# Mutating an antibody Fv against a NIPSNAP domain protein

The starting design was an antibody Fv seated against the helices and strands of a NIPSNAP domain-containing protein from unclassified Candidatus Bathyarchaeota.

Target sequence: MIYLVIIEKLTPQGRKDFKKVLEWQKRFDEWLMSHGATWKSVRHFVAEVGEPAYETWLEYPNYTAIDEDEERSKKFAQDPEFLELISPMGEWFQRVNSRIVKEI

Starting design: VH: QVQLQQSGPELVKPGVSVKISCKASGYTLTRYFMYWVKQRPGQGLEWIGWIFPKNGRTKYNEKFKGKATLTADTSSSTASMQLSSLTSEDSAVYFCARWAEGGMDYWGQGTSVTVSS VL: DIVLTQSPASLAVSLGQRATISCRASESLLSFYYNVFNWYQQKPGQPPKLLIYRADNLASGIPARFSGSGSRTDFTLTINPVEADDVATYYCQQSDFAWTTFGSGTKLEIK

The two are predicted to dock like this:
Amino acid sequence: MIYLVIIEKLTPQGRKDFKKVLEWQKRFDEWLMSHGATWKSVRHFVAEVGEPAYETWLEYPNYTAIDEDEERSKKFAQDPEFLELISPMGEWFQRVNSRIVKEI
Amino acid sequence: QVQLQQSGPELVKPGVSVKISCKASGYTLTRYFMYWVKQRPGQGLEWIGWIFPKNGRTKYNEKFKGKATLTADTSSSTASMQLSSLTSEDSAVYFCARWAEGGMDYWGQGTSVTVSS
Amino acid sequence: DIVLTQSPASLAVSLGQRATISCRASESLLSFYYNVFNWYQQKPGQPPKLLIYRADNLASGIPARFSGSGSRTDFTLTINPVEADDVATYYCQQSDFAWTTFGSGTKLEIK
Repeated sequence: MIYLVIIEKLTPQGRKDFKKVLEWQKRFDEWLMSHGATWKSVRHFVAEVGEPAYETWLEYPNYTAIDEDEERSKKFAQDPEFLELISPMGEWFQRVNSRIVKEI
Repeated sequence: QVQLQQSGPELVKPGVSVKISCKASGYTLTRYFMYWVKQRPGQGLEWIGWIFPKNGRTKYNEKFKGKATLTADTSSSTASMQLSSLTSEDSAVYFCARWAEGGMDYWGQGTSVTVSS
Repeated sequence: DIVLTQSPASLAVSLGQRATISCRASESLLSFYYNVFNWYQQKPGQPPKLLIYRADNLASGIPARFSGSGSRTDFTLTINPVEADDVATYYCQQSDFAWTTFGSGTKLEIK
């Protein structure tokens, strides 16, 4: 299994609004699933100890599934519903890094 | 057909504020992000921030927090940027640009701001 | 935050030849639902103009002699053949709505 790992930092506003962030995250995941997401599962984690982090782990069967998901997502950028959906992200998150990892 | 018309050039003294307007026509202002970009003479492009006019949400480049304030008036189809406490470092051309289809597809003509003592 | 390293800073190309401009992201652009990579052209006294969006899509009204390629960290703008109208500065851009970065620019000249 391959995982796309997205690591973000909650802003002060994101921490203040954390209940809203969780409700939004559920809607975002559901929107992606309904629009052809190729991942098998998605999980979100909040750092309990250490550097503040909000992690998203997307599980894919292989690299082809990642490439297919990327290709399908290209049309989202012109969808007004998607643009409104992502509009809170700038207020709540600061991106730290991302990586693809393979289970060994 | 899509057009972003910016307000005219500003020549101002240090310490004042200026408000740059960006009037949208040919599309629905509330459907897309509006980005603001700074360009100093002979320099590259620098992102200031964006606003999503439908809900008023904004994001600023940290460098511009406290300097720039982004607003939108949907009834007049106008996005605006206020620059406060101007210094010579704020002398630049400022652009508004619509974000659609994955990029800044339409740009305003630019507004020159000159801060002189 | 992602840093874009654009090269070369300037480029002189004969008419009818191929121009290649590179841009490297400091980390892989993997948040593809909202993370995009674009190219812009700016002629003196004009606003920038979108050439290429989402790495390899030609923007409306842009001639087919412009093309984009690349993924992850390495991206390329190709102009083939170069025409006199292409004298401009070219900027790469990355955006994920949380942060937007431009490259430092590449000036294209006709030699």

All structures and outcomes here were computed from predicted models of the interface, not measured. HC and LC mark the binder's heavy and light chains, each numbered sequentially rather than by an antibody scheme.

The HC loops mostly covered the helical stretch from target P80 to E91. LC CDR1 reached both the strands, around target L4 and R95 to I100, and the helix carrying target D69 and S73. Each variant was made from, and compared with, the best design up to that point, which I call the working design.

## HC F33->L + LC E27->N

HC F33, in CDR1, rested against target L83, I86 and S87, while LC E27, also in CDR1, formed a salt bridge with target R95. The pair weakened predicted affinity and was dropped.

The leucine found no steady contact, the asparagine hydrogen-bonded to the backbone of target V96, and HC W50 lost target G90. Reduced packing or the missing salt bridge could each explain the result.

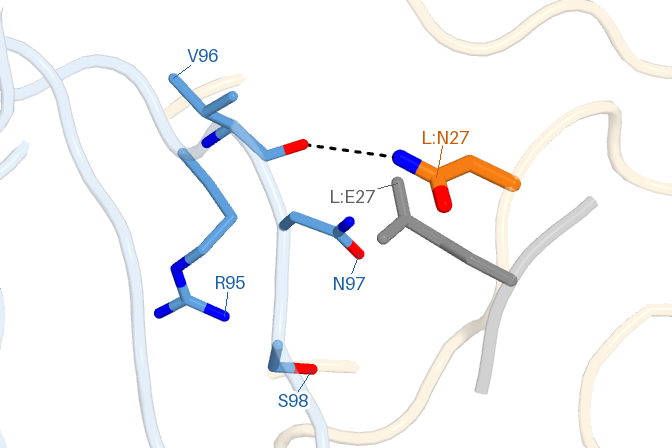
LC E27->N near target R95 and V96, with the old side chain gray, the new one orange and target residues blue. Here and below, any dashes link polar atoms that lie close in one sampled model; the text goes by what most predictions agree on, which may be fewer bonds.

## HC F33->Q + LC L30->D

This variant replaced the same HC phenylalanine along with LC L30, which lay against target L4, S98, R99 and I100. After these mutations, predicted affinity was lower, and the starting design stayed.

The complex could not be modelled with confidence, so there were no new contacts to interpret. Making two hydrophobic contact residues polar plausibly cost packing, but neither can be singled out.

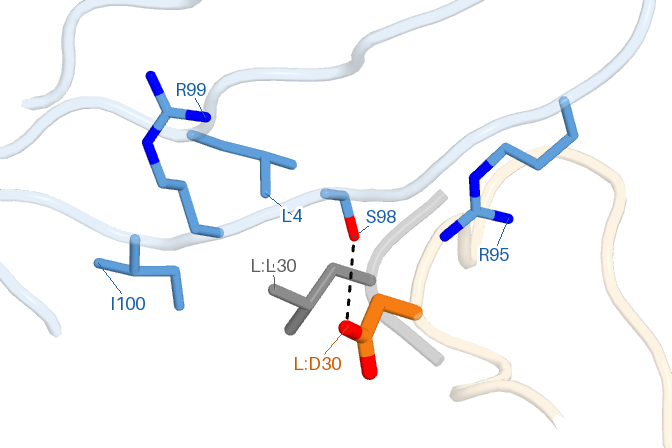
LC L30->D with target L4, S98, R99 and I100.

## LC F97->Y

LC F97, in CDR3, touched target I86. The variant's modelled grip was tighter than before, and it became the working design.

The tyrosine hydrogen-bonded to target E8 and lay against target M89 and F93. LC I2 also met target R95, although HC W50 lost target G90 and LC R72 lost its salt bridge to target D67. The added hydroxyl probably gave the ring a polar anchor beside a hydrophobic patch.

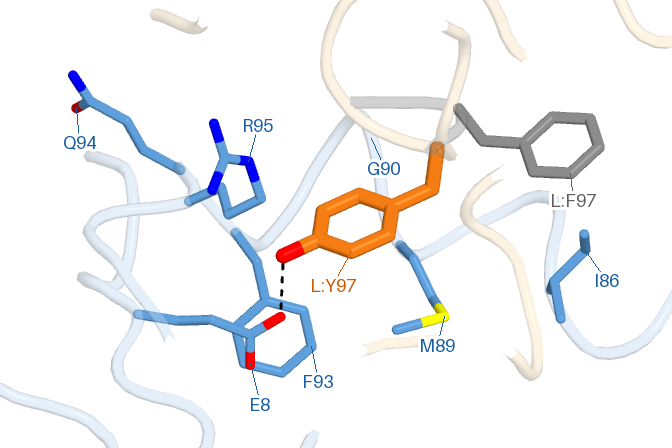
LC F97->Y with target E8, I86, M89 and F93.

## HC F33->Y + LC Y33->R

HC F33 sat on target L83, I86 and S87. LC Y33 nestled among target L32, D69, S73 and F76, hydrogen-bonding to target W39 and D69. Once both mutations were made, the predicted interaction was severely undermined, and neither was kept.

The HC tyrosine stayed on target L83 and S87 and hydrogen-bonded to their backbones. The arginine left the old site for target I6 and a salt bridge with target E8, while LC L30 lost target S98 and R99. I suspect that emptying the aromatic site outweighed the new polar contacts, though the mutations were not tested separately.

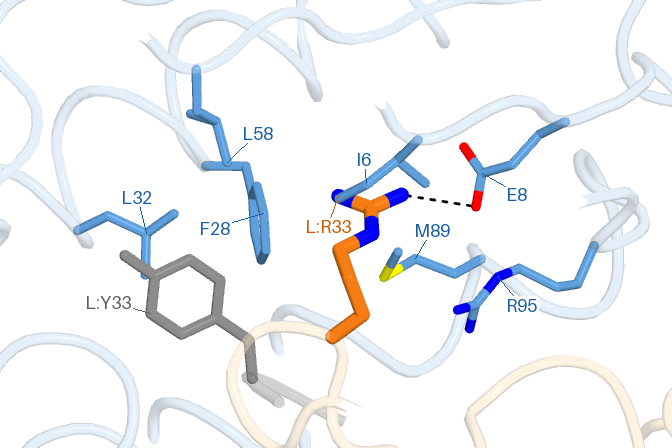
LC Y33->R with target I6, E8 and L32.

## LC Y97->W

LC Y97 hydrogen-bonded to target E8 and touched target M89 and F93. For the tryptophan variant, expected binding was weaker than the working design's, so tyrosine stayed.

The larger ring spread over target E8, M89, G90, F93, Q94 and R95, but made no hydrogen bond to the glutamate. Broader contact apparently could not replace a well-placed hydroxyl.

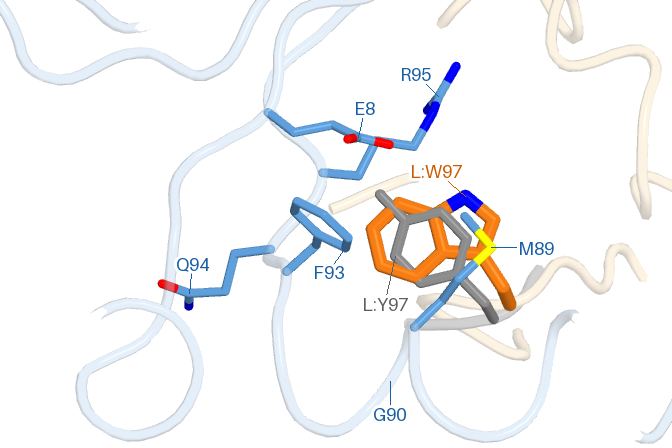
LC Y97->W with target E8, M89, F93 and R95.

## LC R54->P

LC R54, in CDR2, leaned on target K74. Proline here had a neutral influence on predicted binding and was not adopted.

It only grazed that lysine, while LC D56 gained a salt bridge to it and LC F32 reached target L4. Either the arginine contributed little or these gains offset its loss.

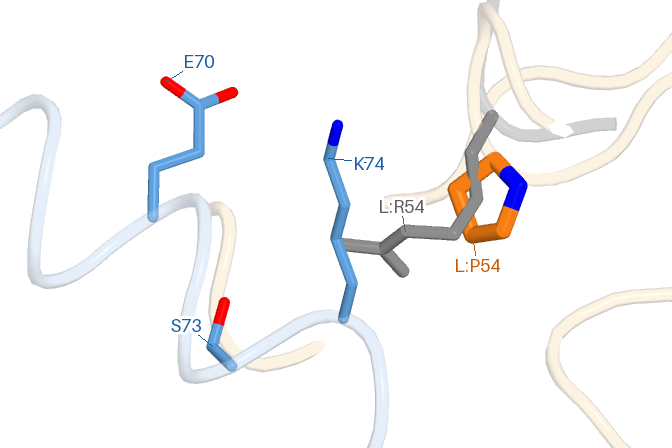
LC R54->P with target E70, S73 and K74.

## LC Y97->L

This mutation put an aliphatic side chain where tyrosine met target E8, M89 and F93. It weakened predicted affinity and was discarded.

Leucine touched target I86 instead, as the original phenylalanine had, and LC I2 lost target R95. Of the residues tried here, only tyrosine hydrogen-bonded to target E8, which likely explains its advantage.

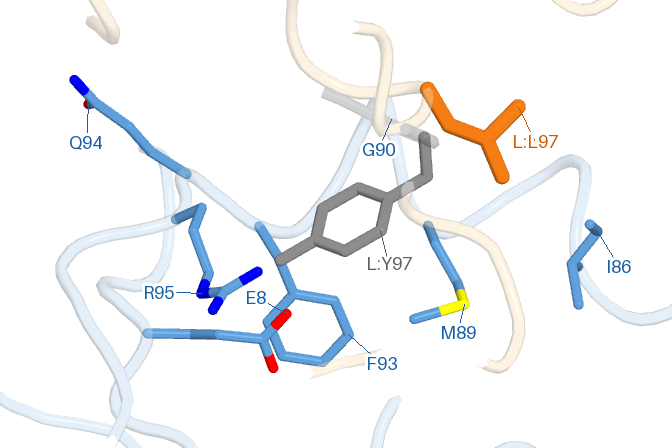
LC Y97->L with target E8, I86, M89 and F93.

## HC R57->Y

HC R57, in CDR2, lay over target S87 and P88 and formed a salt bridge with target E91. After the mutation, computed affinity was higher, and the tyrosine joined the working design.

Its ring contacted the same residues without the salt bridge, while LC I2 lost target R95. Aromatic rings often sit well against proline, and exposed salt bridges can be worth little, so better packing is a reasonable explanation.

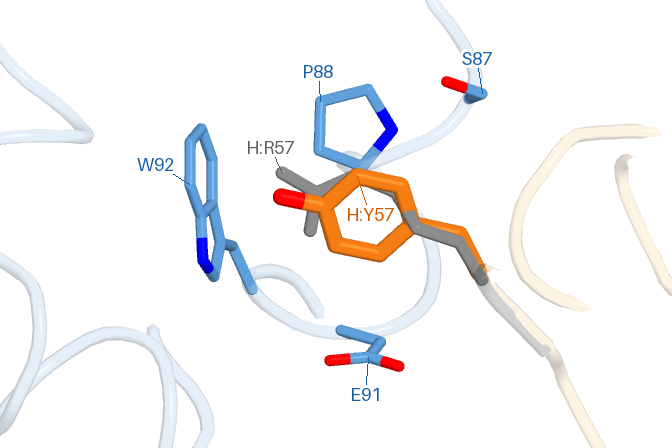
HC R57->Y with target S87, P88 and E91.

## HC G102->A

HC G102, in CDR3, only brushed target A77. The variant's predicted grip was no tighter or looser than before, so glycine remained.

Alanine made the same marginal contact, suggesting that its methyl group had little within reach.

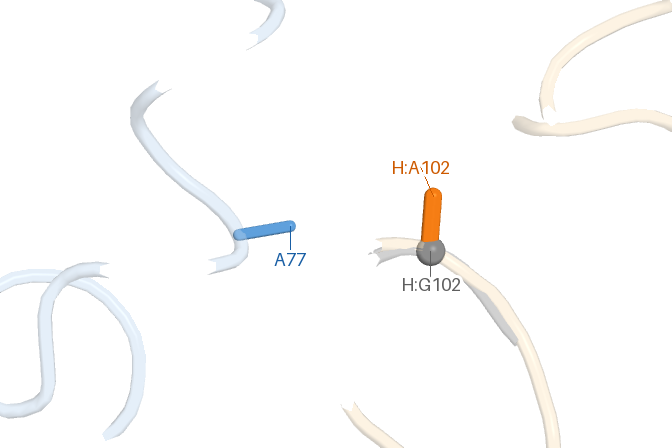
HC G102->A beside target A77.

## LC Y34->E

LC Y34, in CDR1, rested against target F28 and M89. With glutamate in its place, the modelled interaction was undermined, and the variant was dropped.

The glutamate barely reached target I86, M89 and R95. LC E27 also lost its salt bridge to target R95, and LC F32 lost target S73. A carboxylate was probably a poor match for a largely hydrophobic site with target E8 nearby.

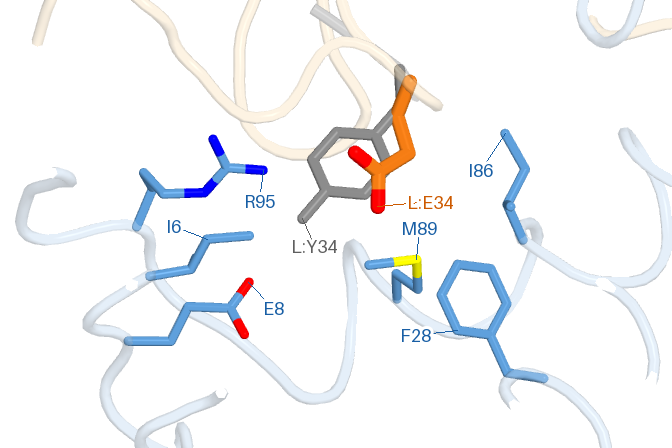
LC Y34->E with target E8, F28, M89 and R95.

## HC A100->T + HC E101->L

In CDR3, HC A100 skimmed target A77 and HC E101 touched target Q78. For this variant, expected binding was stronger than the working design's, and both mutations were carried forward.

The threonine met target Q78 and L83. The leucine contacted target A77, F82, L83 and I86, and its backbone hydrogen-bonded to that of target A77. Elsewhere, HC W99 reached target I86 and LC Y34 hydrogen-bonded to target E8, though HC Y57 lost target S87. The loop seems to have settled more closely against the target, but the credit belongs to the pair.

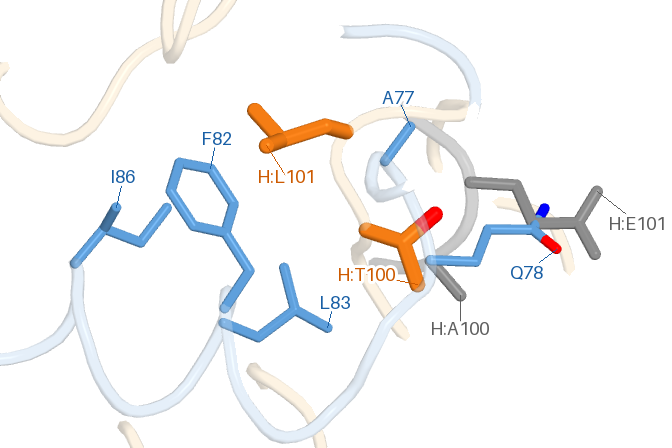
HC A100->T + HC E101->L with target A77, Q78, F82, L83 and I86, the old binder overlaid on the new pose.

## HC R31->N + HC G102->A

HC R31, in CDR1, touched target P80, while HC G102 now grazed target A77 and Q78. Together, these mutations favored predicted binding, and both entered the working design.

The asparagine kept the contact with target P80, the alanine rested on target Q78, and HC Y57 regained target S87. Alanine alone had been neutral, but that was before its CDR3 neighbors changed. The gain could therefore reflect its new surroundings, the replacement of arginine, or both.

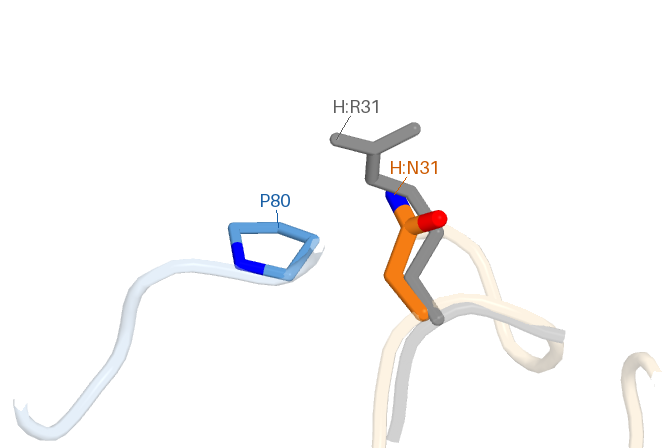
HC R31->N beside target P80.

## LC Y34->W

By now LC Y34 hydrogen-bonded to target E8 and touched target M89. Tryptophan left predicted affinity as it was, and tyrosine was retained.

The indole lay against target I6, F28 and M89, and LC S31 gained a hydrogen bond to target S98. These contacts may have balanced the lost bond to target E8, so this position appeared to accept either aromatic.

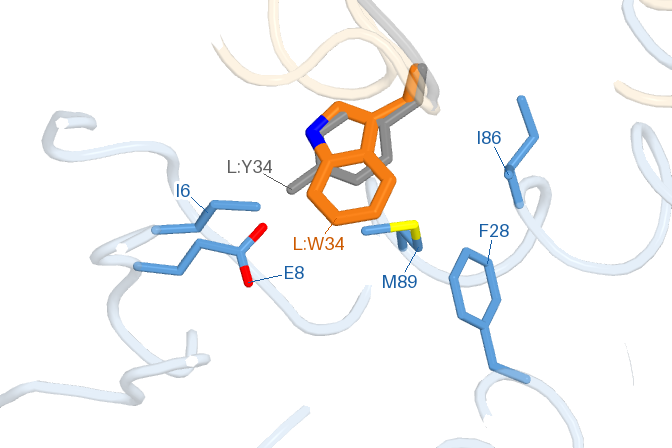
LC Y34->W with target I6, E8, F28 and M89.

## HC A102->I

HC A102 sat against target Q78. After the change to isoleucine, computed affinity was about the same, and alanine stayed.

Isoleucine added contact with target A77, but HC L101 lost target L83 and LC D56 lost its salt bridge to target K74. The extra bulk seemingly fitted without bringing a net benefit.

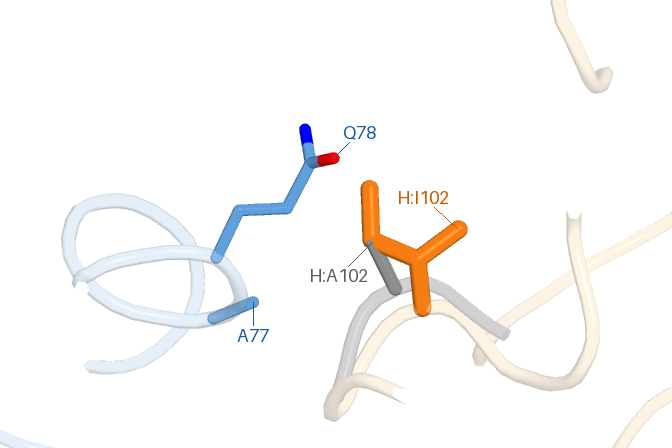
HC A102->I with target A77 and Q78.

## LC L30->I

LC L30 lay across the strands at target L4, S98, R99 and I100. The variant's modelled grip was neither tighter nor looser, so the working design was unchanged.

Isoleucine kept the same partners, while LC S31 hydrogen-bonded to target S98 and LC Y34 reached target I6. Hydrophobic bulk probably mattered more here than the position of the branch.

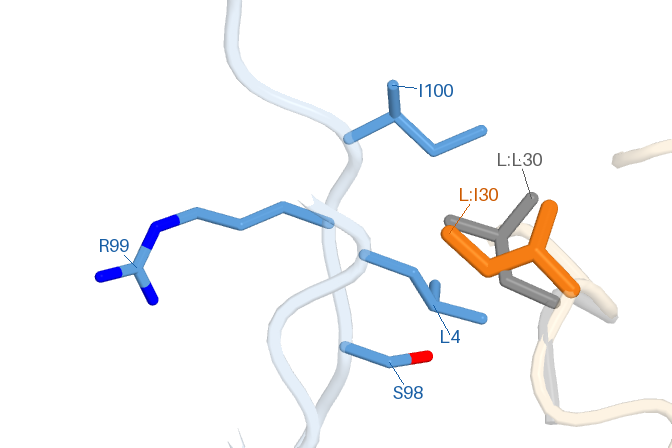
LC L30->I with target L4, S98, R99 and I100.

## HC L101->A

HC L101 contacted target A77, F82, L83 and I86 and made a backbone hydrogen bond to target A77. Once it was trimmed to alanine, the predicted interaction was preserved at about the same level, and leucine stayed in the working design.

Alanine kept only the contact and backbone bond with target A77. LC N57 gained a hydrogen bond to target K74, and LC Y34 lost its bond to target E8. This suggests that the earlier CDR3 gain owed less to leucine's packing than to the backbone bond, the threonine or the removal of glutamate.

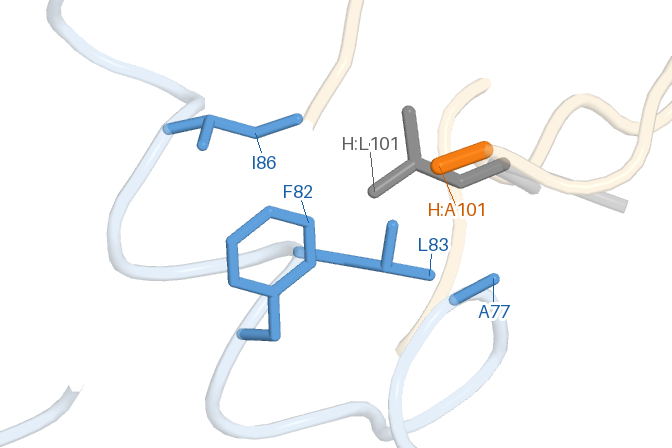
HC L101->A with target A77, F82, L83 and I86.

## HC A102->P

This mutation replaced the alanine resting on target Q78. Expected binding was far weaker than the working design's, and proline was rejected.

It touched target A77 and Q78, as isoleucine had, but HC T100 and HC L101 both lost target L83, and LC Y34 lost its bond to target E8. Some of those losses also occurred in neutral variants, so contacts alone hardly explain the size of the drop. Proline's constrained backbone may have distorted the loop.

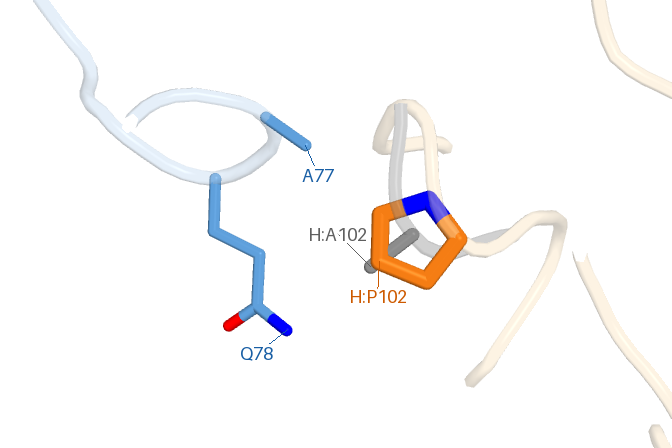
HC A102->P with target A77 and Q78.

## The final design

The best design carried HC R31->N + HC R57->Y + HC A100->T + HC E101->L + HC G102->A + LC F97->Y. Its predicted binding was far better than the starting design's, and its interface was modelled with confidence.

Final sequence: VH: QVQLQQSGPELVKPGVSVKISCKASGYTLTNYFMYWVKQRPGQGLEWIGWIFPKNGYTKYNEKFKGKATLTADTSSSTASMQLSSLTSEDSAVYFCARWTLAGMDYWGQGTSVTVSS VL: DIVLTQSPASLAVSLGQRATISCRASESLLSFYYNVFNWYQQKPGQPPKLLIYRADNLASGIPARFSGSGSRTDFTLTINPVEADDVATYYCQQSDYAWTTFGSGTKLEIK

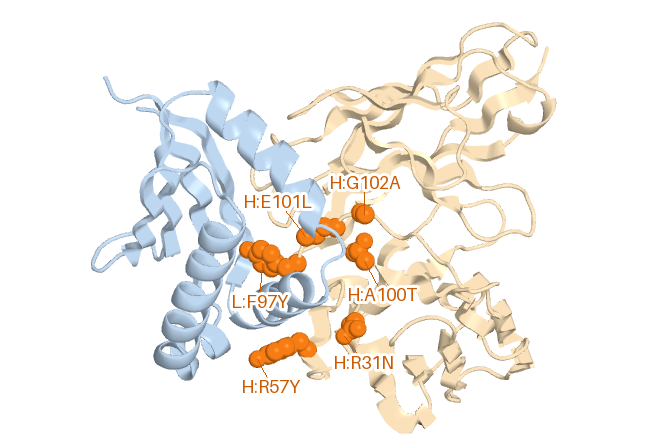
The whole final complex, with the target pale blue, the binder pale orange and the side chains that differ from the start as orange spheres.

## What this target wants from a binder

The predictions favored aromatics around target E8 and M89. At LC 97, tyrosine beat phenylalanine, tryptophan and leucine, apparently through its hydrogen bond, whereas LC 34 accepted tyrosine or tryptophan. On the strands near target L4 and I100, leucine and isoleucine served about equally at LC 30.

On the HC side, they favored tyrosine over arginine at HC 57, against target P88, and a CDR3 lying close to target A77 and Q78. That loop did well with threonine at HC 100, leucine or alanine making the backbone bond at HC 101, and alanine or isoleucine at HC 102. The threonine, like asparagine at HC 31, was favored only as part of a pair.

The models argued against glutamate at LC 34 and especially proline at HC 102. They also supported keeping HC F33, LC Y33 and LC E27 and avoiding aspartate at LC 30, although that evidence came only from paired mutations.